Target, Trigger factor from Rhodobacterales (the sequence may be one domain of it): MLEGAWTLTRTISHADGAEHRFDGTAVFRWDVSGLIQDEEGVLSATDGRPGLRATRRYLWREDRKTVDILFEDGRPFHSIPLGVDRPEAVHECPPDTYRVAYDFGDPAAWTARWHVSGPRKDYVMKSRYRRAPGASAAG

Starting binder, a nanobody of 116 residues: QVQLVESGGGLVQPGGRLRLSCAASGFKSDDLIMQWYRQSPGTERELVAAIGLSTGKTDYGDSVKGRFTISRDNAKTTVYLEMNSLKPEDTATYYCSAGGPLITYWGRGTQVTVSS

The predicted pose of the binder on its target:
């Protein structure tokens, strides 16, 4: 389903007009406790200079009718229903709210749209995951 | 332009002290969690210490509790790692990271070597 390698592209758009782009990969792999999502890539500034390396790990645990998505240390992040093409969820991290809308309608190219809002935050992060081609880019 | 710049690494004898700094710039939010990780060749990255910039709350890895102290200077968006009673097993590249629930940014790292 999600297992395997994905090309990951992402934009981060702030309410003040600032925009950042990210290019990288996501790998979903099975472990003894469930599915591990590992993301890695580079944040690029609009001026073309190389940006910072960026990463993220989440754990996905299937439970009857839902998938629980956890931070890498096992703390709860959010949950989505199984078998729904466009699930949504909310994570409260007071004073901030993290709202996600997934689109799994195309199994080869899915998206996650995060809206993060709070007293000092207002940004949208759009992530696009596309199945990675085989290892044709050797060299 | 988002940047994380580590400094303060070097060579020190066992029992010695070092102070690492990580300066953050270009971030649009002051509600960051900033962390120090370390990695030796052939090992996985290990959390050393963490501090929330808005809360001041700290956390430490078990191997460094009582020896290392993380602190912040929010006026400069800088965190510090005071490393005391250094041991050869503290030898590693130390990385500063910053972020929140959706993404973690990494600095380039600074080398700490503890050797007699």

Residues are numbered sequentially along each chain, so the nanobody numbers do not follow an antibody numbering scheme. The structures here are computed models, and the effects on binding, however reasonable they look, are predictions that no experiment has tested.

The site on the target is mostly a face of β-strands with a few loop residues at its edge. It has a non-polar part, with Ile12, Phe22, Leu43, Leu52 and Ala54, and an aromatic part, with Tyr58, Tyr98, Trp114 and Tyr123, near Met125. Charge is scattered around both: Arg10, Arg53, Arg56, Arg120 and Lys121 are positive, while Asp16 and Glu72 are negative.

The starting nanobody covers this face mainly with its third loop, CDR3. Binder Leu102 and Pro101 sit among the target's aromatic residues, Ile103 rests against Phe22 and Ala54, and Tyr105 lies over Leu43, Leu52 and Ala54. Next to them, binder Thr104 and Trp106 pair backbone to backbone with target Thr55 and Arg53. In CDR1, binder Lys28 forms a salt bridge with target Asp16, Asp30 with Arg120, and Asp31 with Lys121. Each mutant below is compared with the working design, the best one found up to that point.

## Mutant 1: I103M

The mutation I103M, in the middle of CDR3, is predicted to be beneficial, and Met103 joins the working design. The original Ile103 touches target Phe22 and Ala54. Met103 keeps Phe22, adds Arg10 and Ile12, and retains the backbone hydrogen bond to Arg56. A likely reason is that methionine is longer and more flexible than isoleucine, so it reaches more of this surface while staying non-polar.

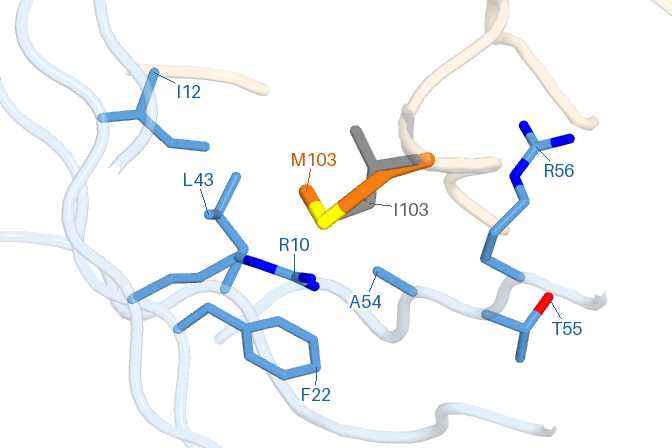
Close-up of I103M, with the old side chain in gray, the new one in orange and target residues including Arg10, Ile12, Phe22 and Arg56 in blue. The close-ups each come from a single predicted structure, whose polar contacts are dashed; the text counts only contacts that most of the models share.

## Mutant 2: K28R

K28R, in CDR1, is predicted to be neutral, so the working design keeps Lys28. Lysine and arginine do the same job here: each lies against target His14 and forms a salt bridge with Asp16. Both carry a positive charge, which probably explains why the exchange matters so little. Small contacts from binder Val2 to Leu43 and from Met103 to Arg10 drop out of the model, without a visible penalty.

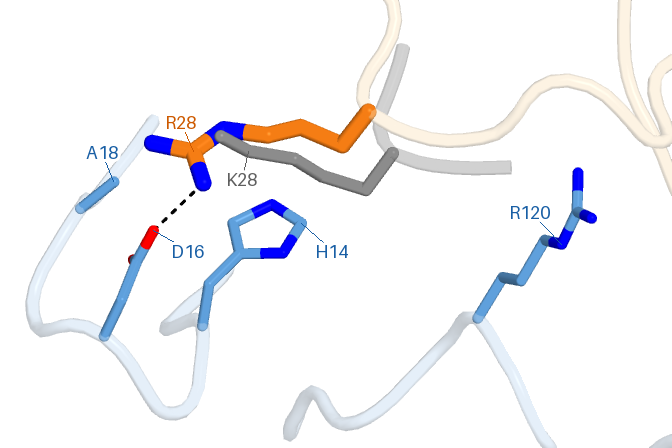
Close-up of K28R near target residues His14 and Asp16.

## Mutant 3: K28R/P101D/L102Q

This mutant brings back K28R and adds two CDR3 mutations, P101D and L102Q. The combination is predicted to be helpful, and all three mutations are carried forward. Arg28 repeats the contacts of Lys28. Pro101 had touched target Phe71, Phe77 and Tyr98; Asp101 instead hydrogen-bonds to Tyr98 and Tyr123 and forms a salt bridge with Lys121. Leu102 had only non-polar contacts, whereas Gln102 hydrogen-bonds to Arg56 and Tyr123 and still lies against Tyr98, Trp114 and Met125.

Since K28R alone is neutral, the gain probably comes from the CDR3 pair, whose polar groups find partners on the target. The two are not tested separately, so neither can claim the credit.

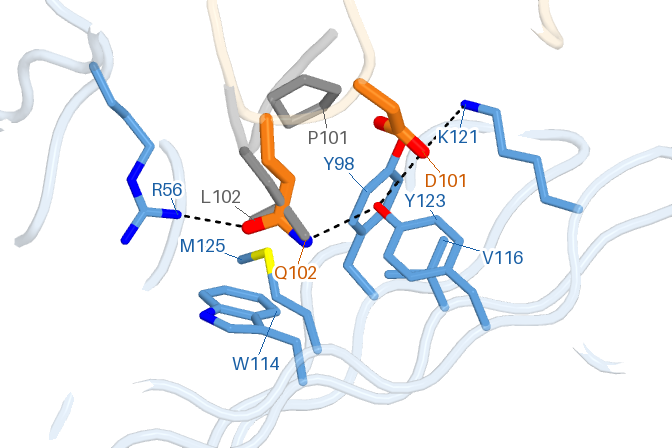
Close-up of P101D and L102Q near target residues Arg56, Tyr98, Lys121 and Tyr123.

## Mutant 4: Q102E

Q102E is predicted to be strongly deleterious, and the working design stays as it is. The two side chains are almost the same size, but glutamate is negatively charged. Glu102 keeps its hydrogen bond to target Tyr123 and loses the one to Arg56, along with the contacts to Tyr98, Trp114 and Met125. The loss of Arg56 is surprising, because opposite charges should attract. One plausible reading is that a full charge is costly to bury among these aromatic and non-polar residues, while a neutral amide is not.

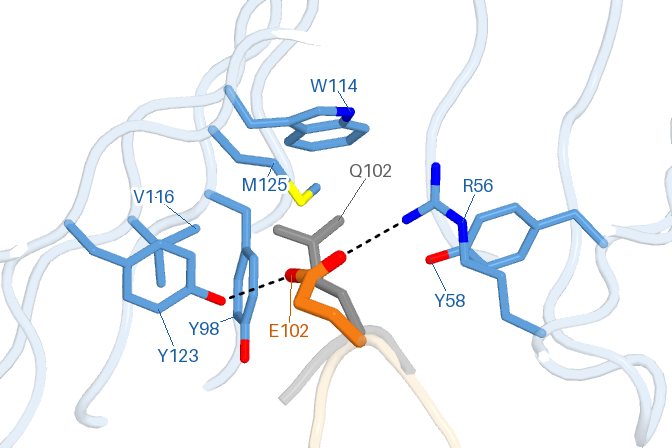
Close-up of Q102E near target residues Arg56, Tyr98, Trp114 and Tyr123.

## Mutant 5: M103D

M103D is predicted to be very harmful, and Met103 remains. In the working design, Met103 lies against target Arg10, Phe22 and Arg56. Asp103 gains a salt bridge with Arg56 but gives up Phe22, and the whole binder shifts in the model. Neighboring Gln102 then loses its hydrogen bond to Arg56 and its contacts with Trp114 and Met125. The new salt bridge apparently does not repay the loss of a long non-polar side chain.

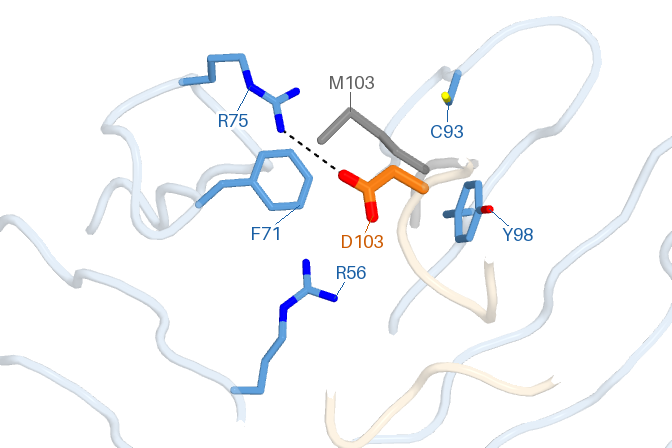
Close-up of M103D, with the old binder laid onto the new pose, near target residues Arg56 and Tyr98.

## Mutant 6: D101W

D101W is predicted to be harmless but no improvement, so Asp101 stays. The change in contacts is nonetheless large. Asp101's hydrogen bonds to target Tyr98 and Tyr123 and its salt bridge with Lys121 disappear, and Trp101 turns to Ile12, His14, His20 and Tyr123. Gln102 also loses its hydrogen bond to Arg56. Perhaps the broad aromatic surface of tryptophan makes up for the lost polar contacts.

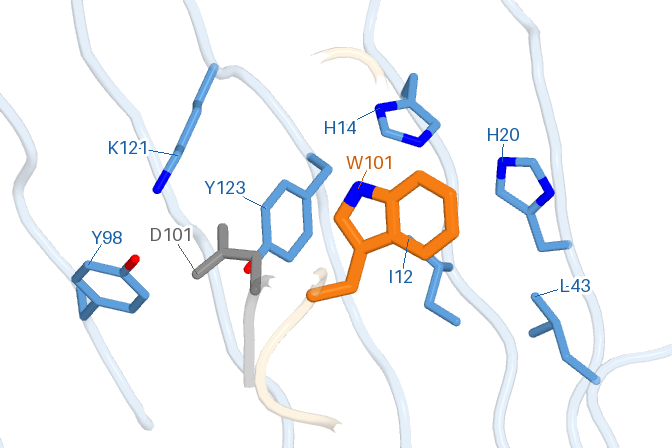
Close-up of D101W near target residues Ile12, His14, His20 and Tyr123.

## Mutant 7: D101E/M103V/T104K

These three CDR3 mutations together are predicted to be strongly deleterious, and none is kept. Glu101 retains contact with target Tyr98 but loses the hydrogen bonds and the salt bridge with Lys121. Val103 makes only slight contact with Ala54, Thr55 and Arg56, and no longer reaches Phe22. Lys104 keeps the backbone pairing with Thr55 and gains a salt bridge with Glu72. Valine's shorter side chain may be part of the problem, but the mutant cannot divide the blame.

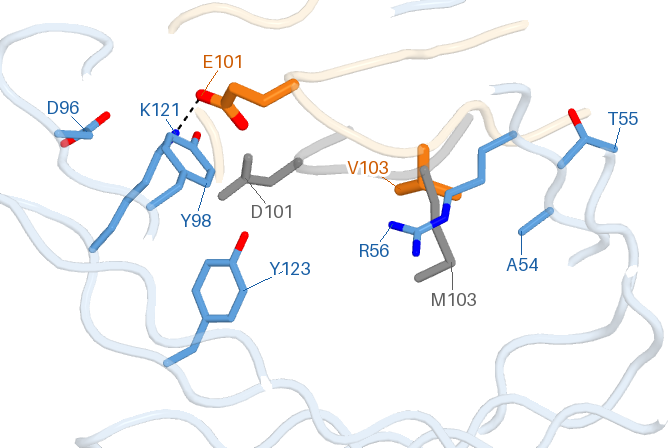
Close-up of D101E and M103V near target residues Ala54, Arg56, Tyr98 and Lys121.

## Mutant 8: R28Q/Q102L/Y105R

This trio is predicted to be very harmful, and the working design is unchanged. Gln28 still touches target His14 but, being uncharged, has no salt bridge with Asp16. Leu102 returns to non-polar contacts with Phe77, Tyr98, Trp114 and Met125, losing the side-chain hydrogen bonds of Gln102. Arg105 keeps Leu43 but loses Leu52 and Ala54. A positive charge is probably a poor fit for that non-polar patch, though the three effects cannot be separated.

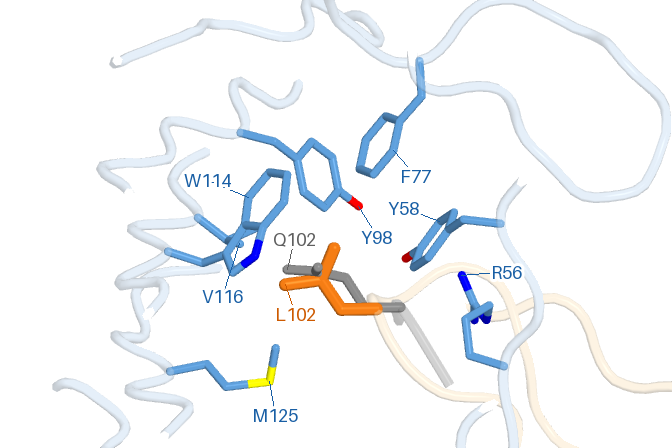
Close-up of Q102L near target residues Tyr58, Phe77, Tyr98 and Trp114.

## Mutant 9: D101N/Q102E/Y105M

This combination is predicted to be deleterious, and nothing is carried forward. Asn101 has no lasting contact with the target, and Glu102 keeps only its hydrogen bond to Tyr123. Met105 covers the same Leu43, Leu52 and Ala54 as Tyr105 did. Asparagine lacks the negative charge that paired Asp101 with Lys121, which may contribute. The contacts do not explain why the trio is predicted to do less damage than Q102E alone.

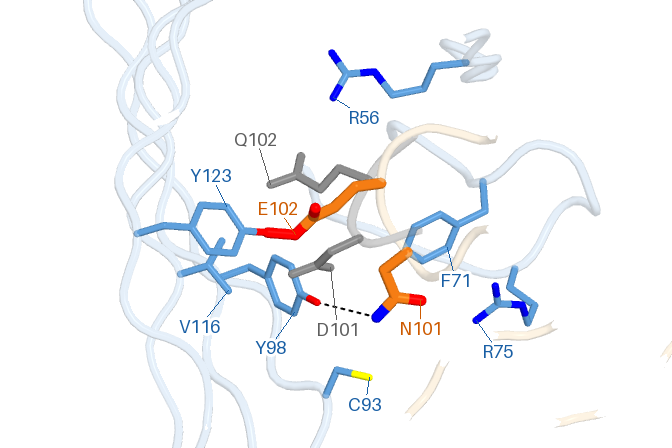
Close-up of D101N and Q102E near target residues Arg56, Tyr98 and Tyr123.

## Mutant 10: M103S

M103S is predicted to be harmful, and Met103 stays in place. Ser103 has only glancing contact with target Thr55 and Arg56; the contacts with Arg10 and Phe22 are gone. Serine is small and polar, so it probably leaves the non-polar surface near Phe22 uncovered.

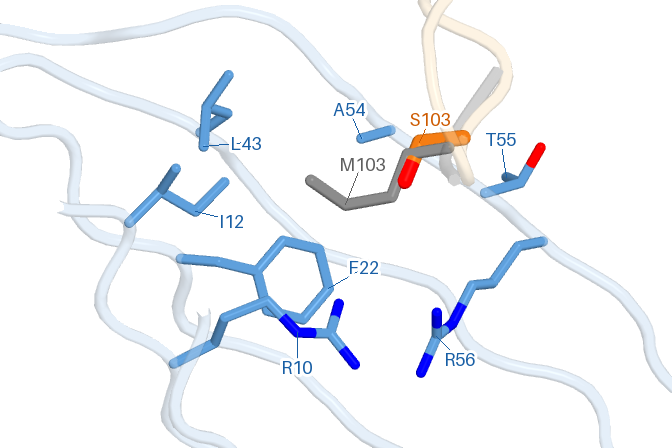
Close-up of M103S near target residues Arg10, Phe22, Thr55 and Arg56.

## Mutant 11: T104D

T104D is predicted to be strongly deleterious, so Thr104 is retained. Thr104 pairs backbone to backbone with target Thr55. The model does not place the Asp104 variant reliably, so there are no new contacts to interpret. Repulsion from target Glu72, which Lys104 can reach in mutant 7, is one possible cause.

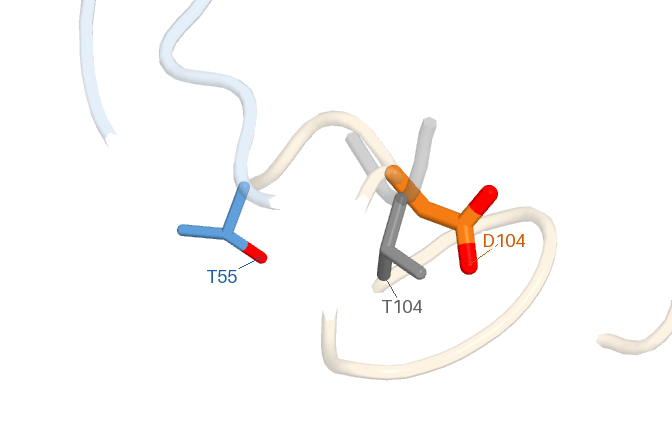
Close-up of T104D, with the variant laid onto the earlier design's pose, near target residue Thr55.

## Mutant 12: D101G/Y105W

Together, D101G and Y105W are predicted to be harmful, and both are dropped. Gly101 has no side chain with which to replace the hydrogen bonds and salt bridge of Asp101, and only grazes target Tyr98. Trp105 keeps all three contacts of Tyr105 and adds Ile12, while Gln102 gains a hydrogen bond to Trp114. The losses at 101 look like the likelier cause, but the pair is not separated.

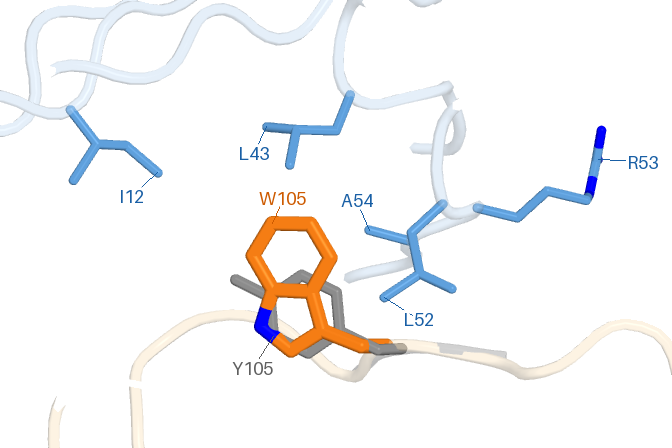
Close-up of Y105W near target residues Ile12, Leu43, Leu52 and Ala54.

## Mutant 13: D101E/Y105S

D101E with Y105S is predicted to be very harmful, and the working design stands. Neither new side chain is placed with confidence, so the contacts cannot show what fails. Serine is much smaller than tyrosine and has no aromatic ring, so it probably covers target Leu43, Leu52 and Ala54 poorly.

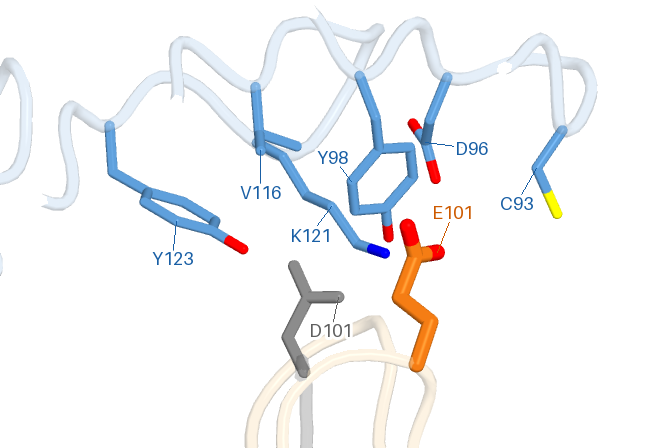
Close-up of D101E, with the variant laid onto the earlier design's pose, near target residues Tyr98, Lys121 and Tyr123.

## Mutant 14: D101F

D101F is predicted to be deleterious, and Asp101 is kept. Phe101 touches target Ile12, His14, His20 and Tyr123, exactly the residues Trp101 touches in mutant 6, and Gln102 again loses its hydrogen bond to Arg56. The contacts therefore do not explain why phenylalanine is predicted to fare worse than tryptophan.

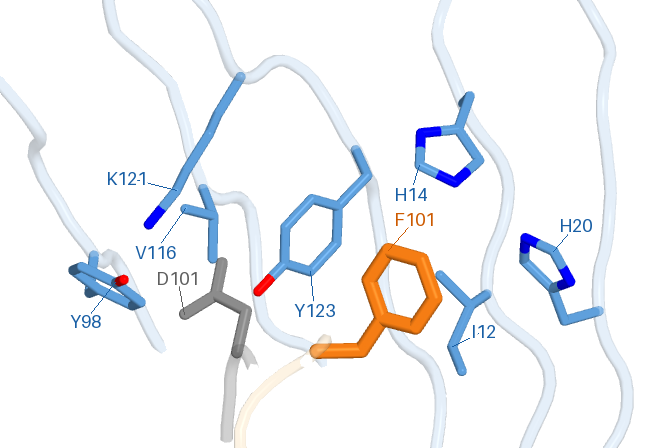
Close-up of D101F near target residues Ile12, His14, His20 and Tyr123.

## Mutant 15: S29E/T104K

S29E in CDR1 and T104K in CDR3 are together predicted to be beneficial, and both enter the working design. The contacts offer little explanation. Neither Ser29 nor Glu29 holds a steady contact with the target, and Lys104 simply keeps the backbone pairing with Thr55. Nearby, Gln102 gains contact with Tyr123 but loses Tyr98 and Trp114. The credit belongs to the pair, not to either mutation.

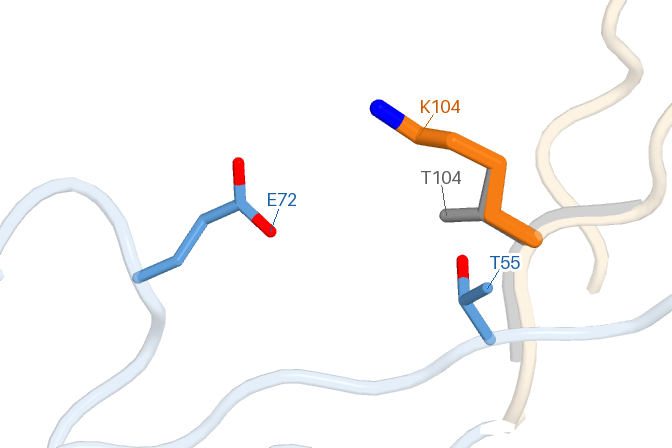
Close-up of T104K near target residues Thr55 and Glu72.

## Mutant 16: D101K/Y105I

D101K with Y105I is predicted to be harmful, and neither is carried forward. Lys101 turns toward target Phe71, His91, Cys93 and Tyr98, close to the like charge of Arg75, and Ile105 touches only Leu52. Glu29 does gain a salt bridge with Lys121, but Gln102 exchanges its hydrogen bond to Tyr123 for one to Tyr58. Reversing the charge at 101 probably hurts beside so many positive residues, although Y105I may share the blame.

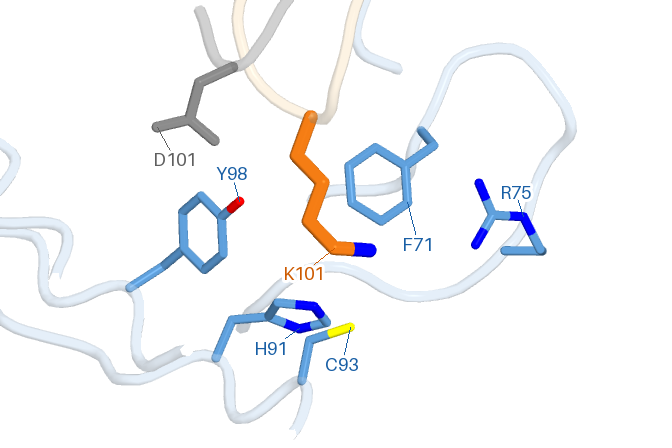
Close-up of D101K, with the old binder laid onto the new pose, near target residues Phe71, Arg75, His91 and Tyr98.

## Mutant 17: G100D/Q102G

G100D with Q102G is predicted to be strongly deleterious, and the working design is unchanged. Asp100 comes only loosely near target Lys121, while Asp101 loses its own salt bridge with that lysine. Gly102 keeps just faint contact with Arg56 and Tyr58. Removing the glutamine side chain, and its hydrogen bonds to Arg56 and Tyr123, probably matters, but G100D is not tested alone.

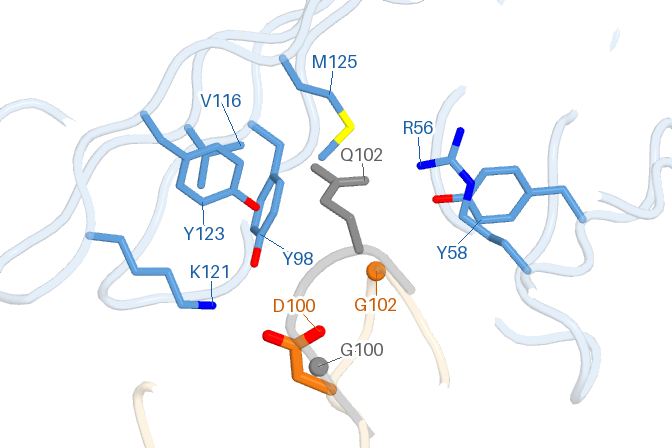
Close-up of G100D and Q102G near target residues Arg56, Tyr58, Lys121 and Tyr123.

## Mutant 18: F27L/D101E

F27L in CDR1 with D101E in CDR3 is predicted to be deleterious, and neither is kept. Phe27 had only a slight contact with target Leu52, which Leu27 lacks. Glu101 touches Phe71 and Tyr98 but loses Tyr123 and the salt bridge with Lys121. Although glutamate has the same charge as aspartate, its extra length may not suit this spot.

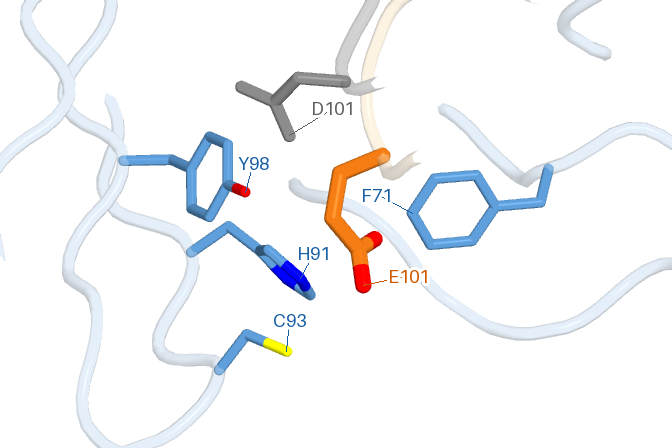
Close-up of D101E, with the old binder laid onto the new pose, near target residues Phe71, His91 and Tyr98.

## The best design and what the site wants

The best design overall is the working design from mutant 15, with Arg28, Glu29, Asp101, Gln102, Met103 and Lys104. It is predicted to be much better than the starting nanobody, and its modelled interface is confident.

Final design: QVQLVESGGGLVQPGGRLRLSCAASGFREDDLIMQWYRQSPGTERELVAAIGLSTGKTDYGDSVKGRFTISRDNAKTTVYLEMNSLKPEDTATYYCSAGGDQMKYWGRGTQVTVSS

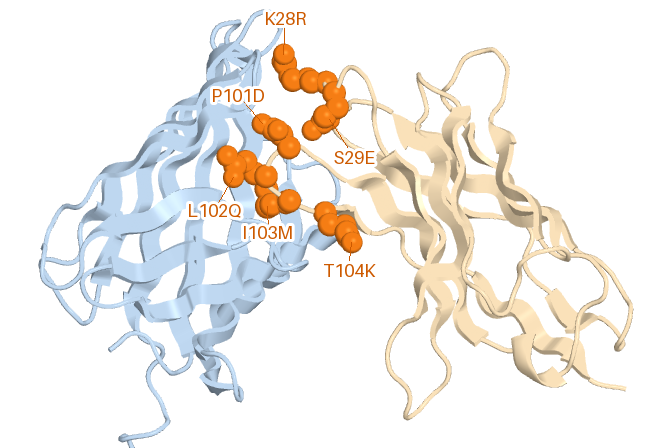
The whole final complex, with the target in pale blue, the binder in pale orange and the side chains that differ from the start as orange spheres.

The predictions favor a CDR3 whose neighboring positions do different jobs. Position 103 wants a long, flexible, non-polar side chain against target Phe22 and Arg10. Methionine is favored over isoleucine, serine and aspartate in direct comparisons, and valine appears only in a failed combination.

Position 102 wants a neutral side chain that can hydrogen-bond to target Arg56 and Tyr123 while sitting beside Met125. Glutamine does this, and glutamate, despite its similar size, is the clearest thing to avoid. Leucine and glycine also fail, but only alongside other mutations.

At position 101, aspartate suits target Lys121, Tyr98 and Tyr123. Tryptophan is a predicted equal by a different set of contacts, while phenylalanine is worse. Glutamate, asparagine, glycine and lysine all appear in losing combinations, so their individual costs are uncertain.

Position 104 should preserve the backbone pairing with target Thr55. Aspartate is strongly disfavored there, while lysine succeeds with Glu29 and fails in another combination. Tyrosine at 105 covers target Leu43, Leu52 and Ala54; no replacement helps, but each is tested with other mutations. At position 28, lysine and arginine serve equally well opposite target Asp16.

Binder Trp106, Val2 and Leu4 also touch the target but are never varied, so their importance is inferred from contacts alone. Overall, the predictions favor non-polar cover near Phe22 and Leu52, neutral or well-paired polar groups near the tyrosines, and no new charge unless the target offers a partner and little non-polar contact is lost.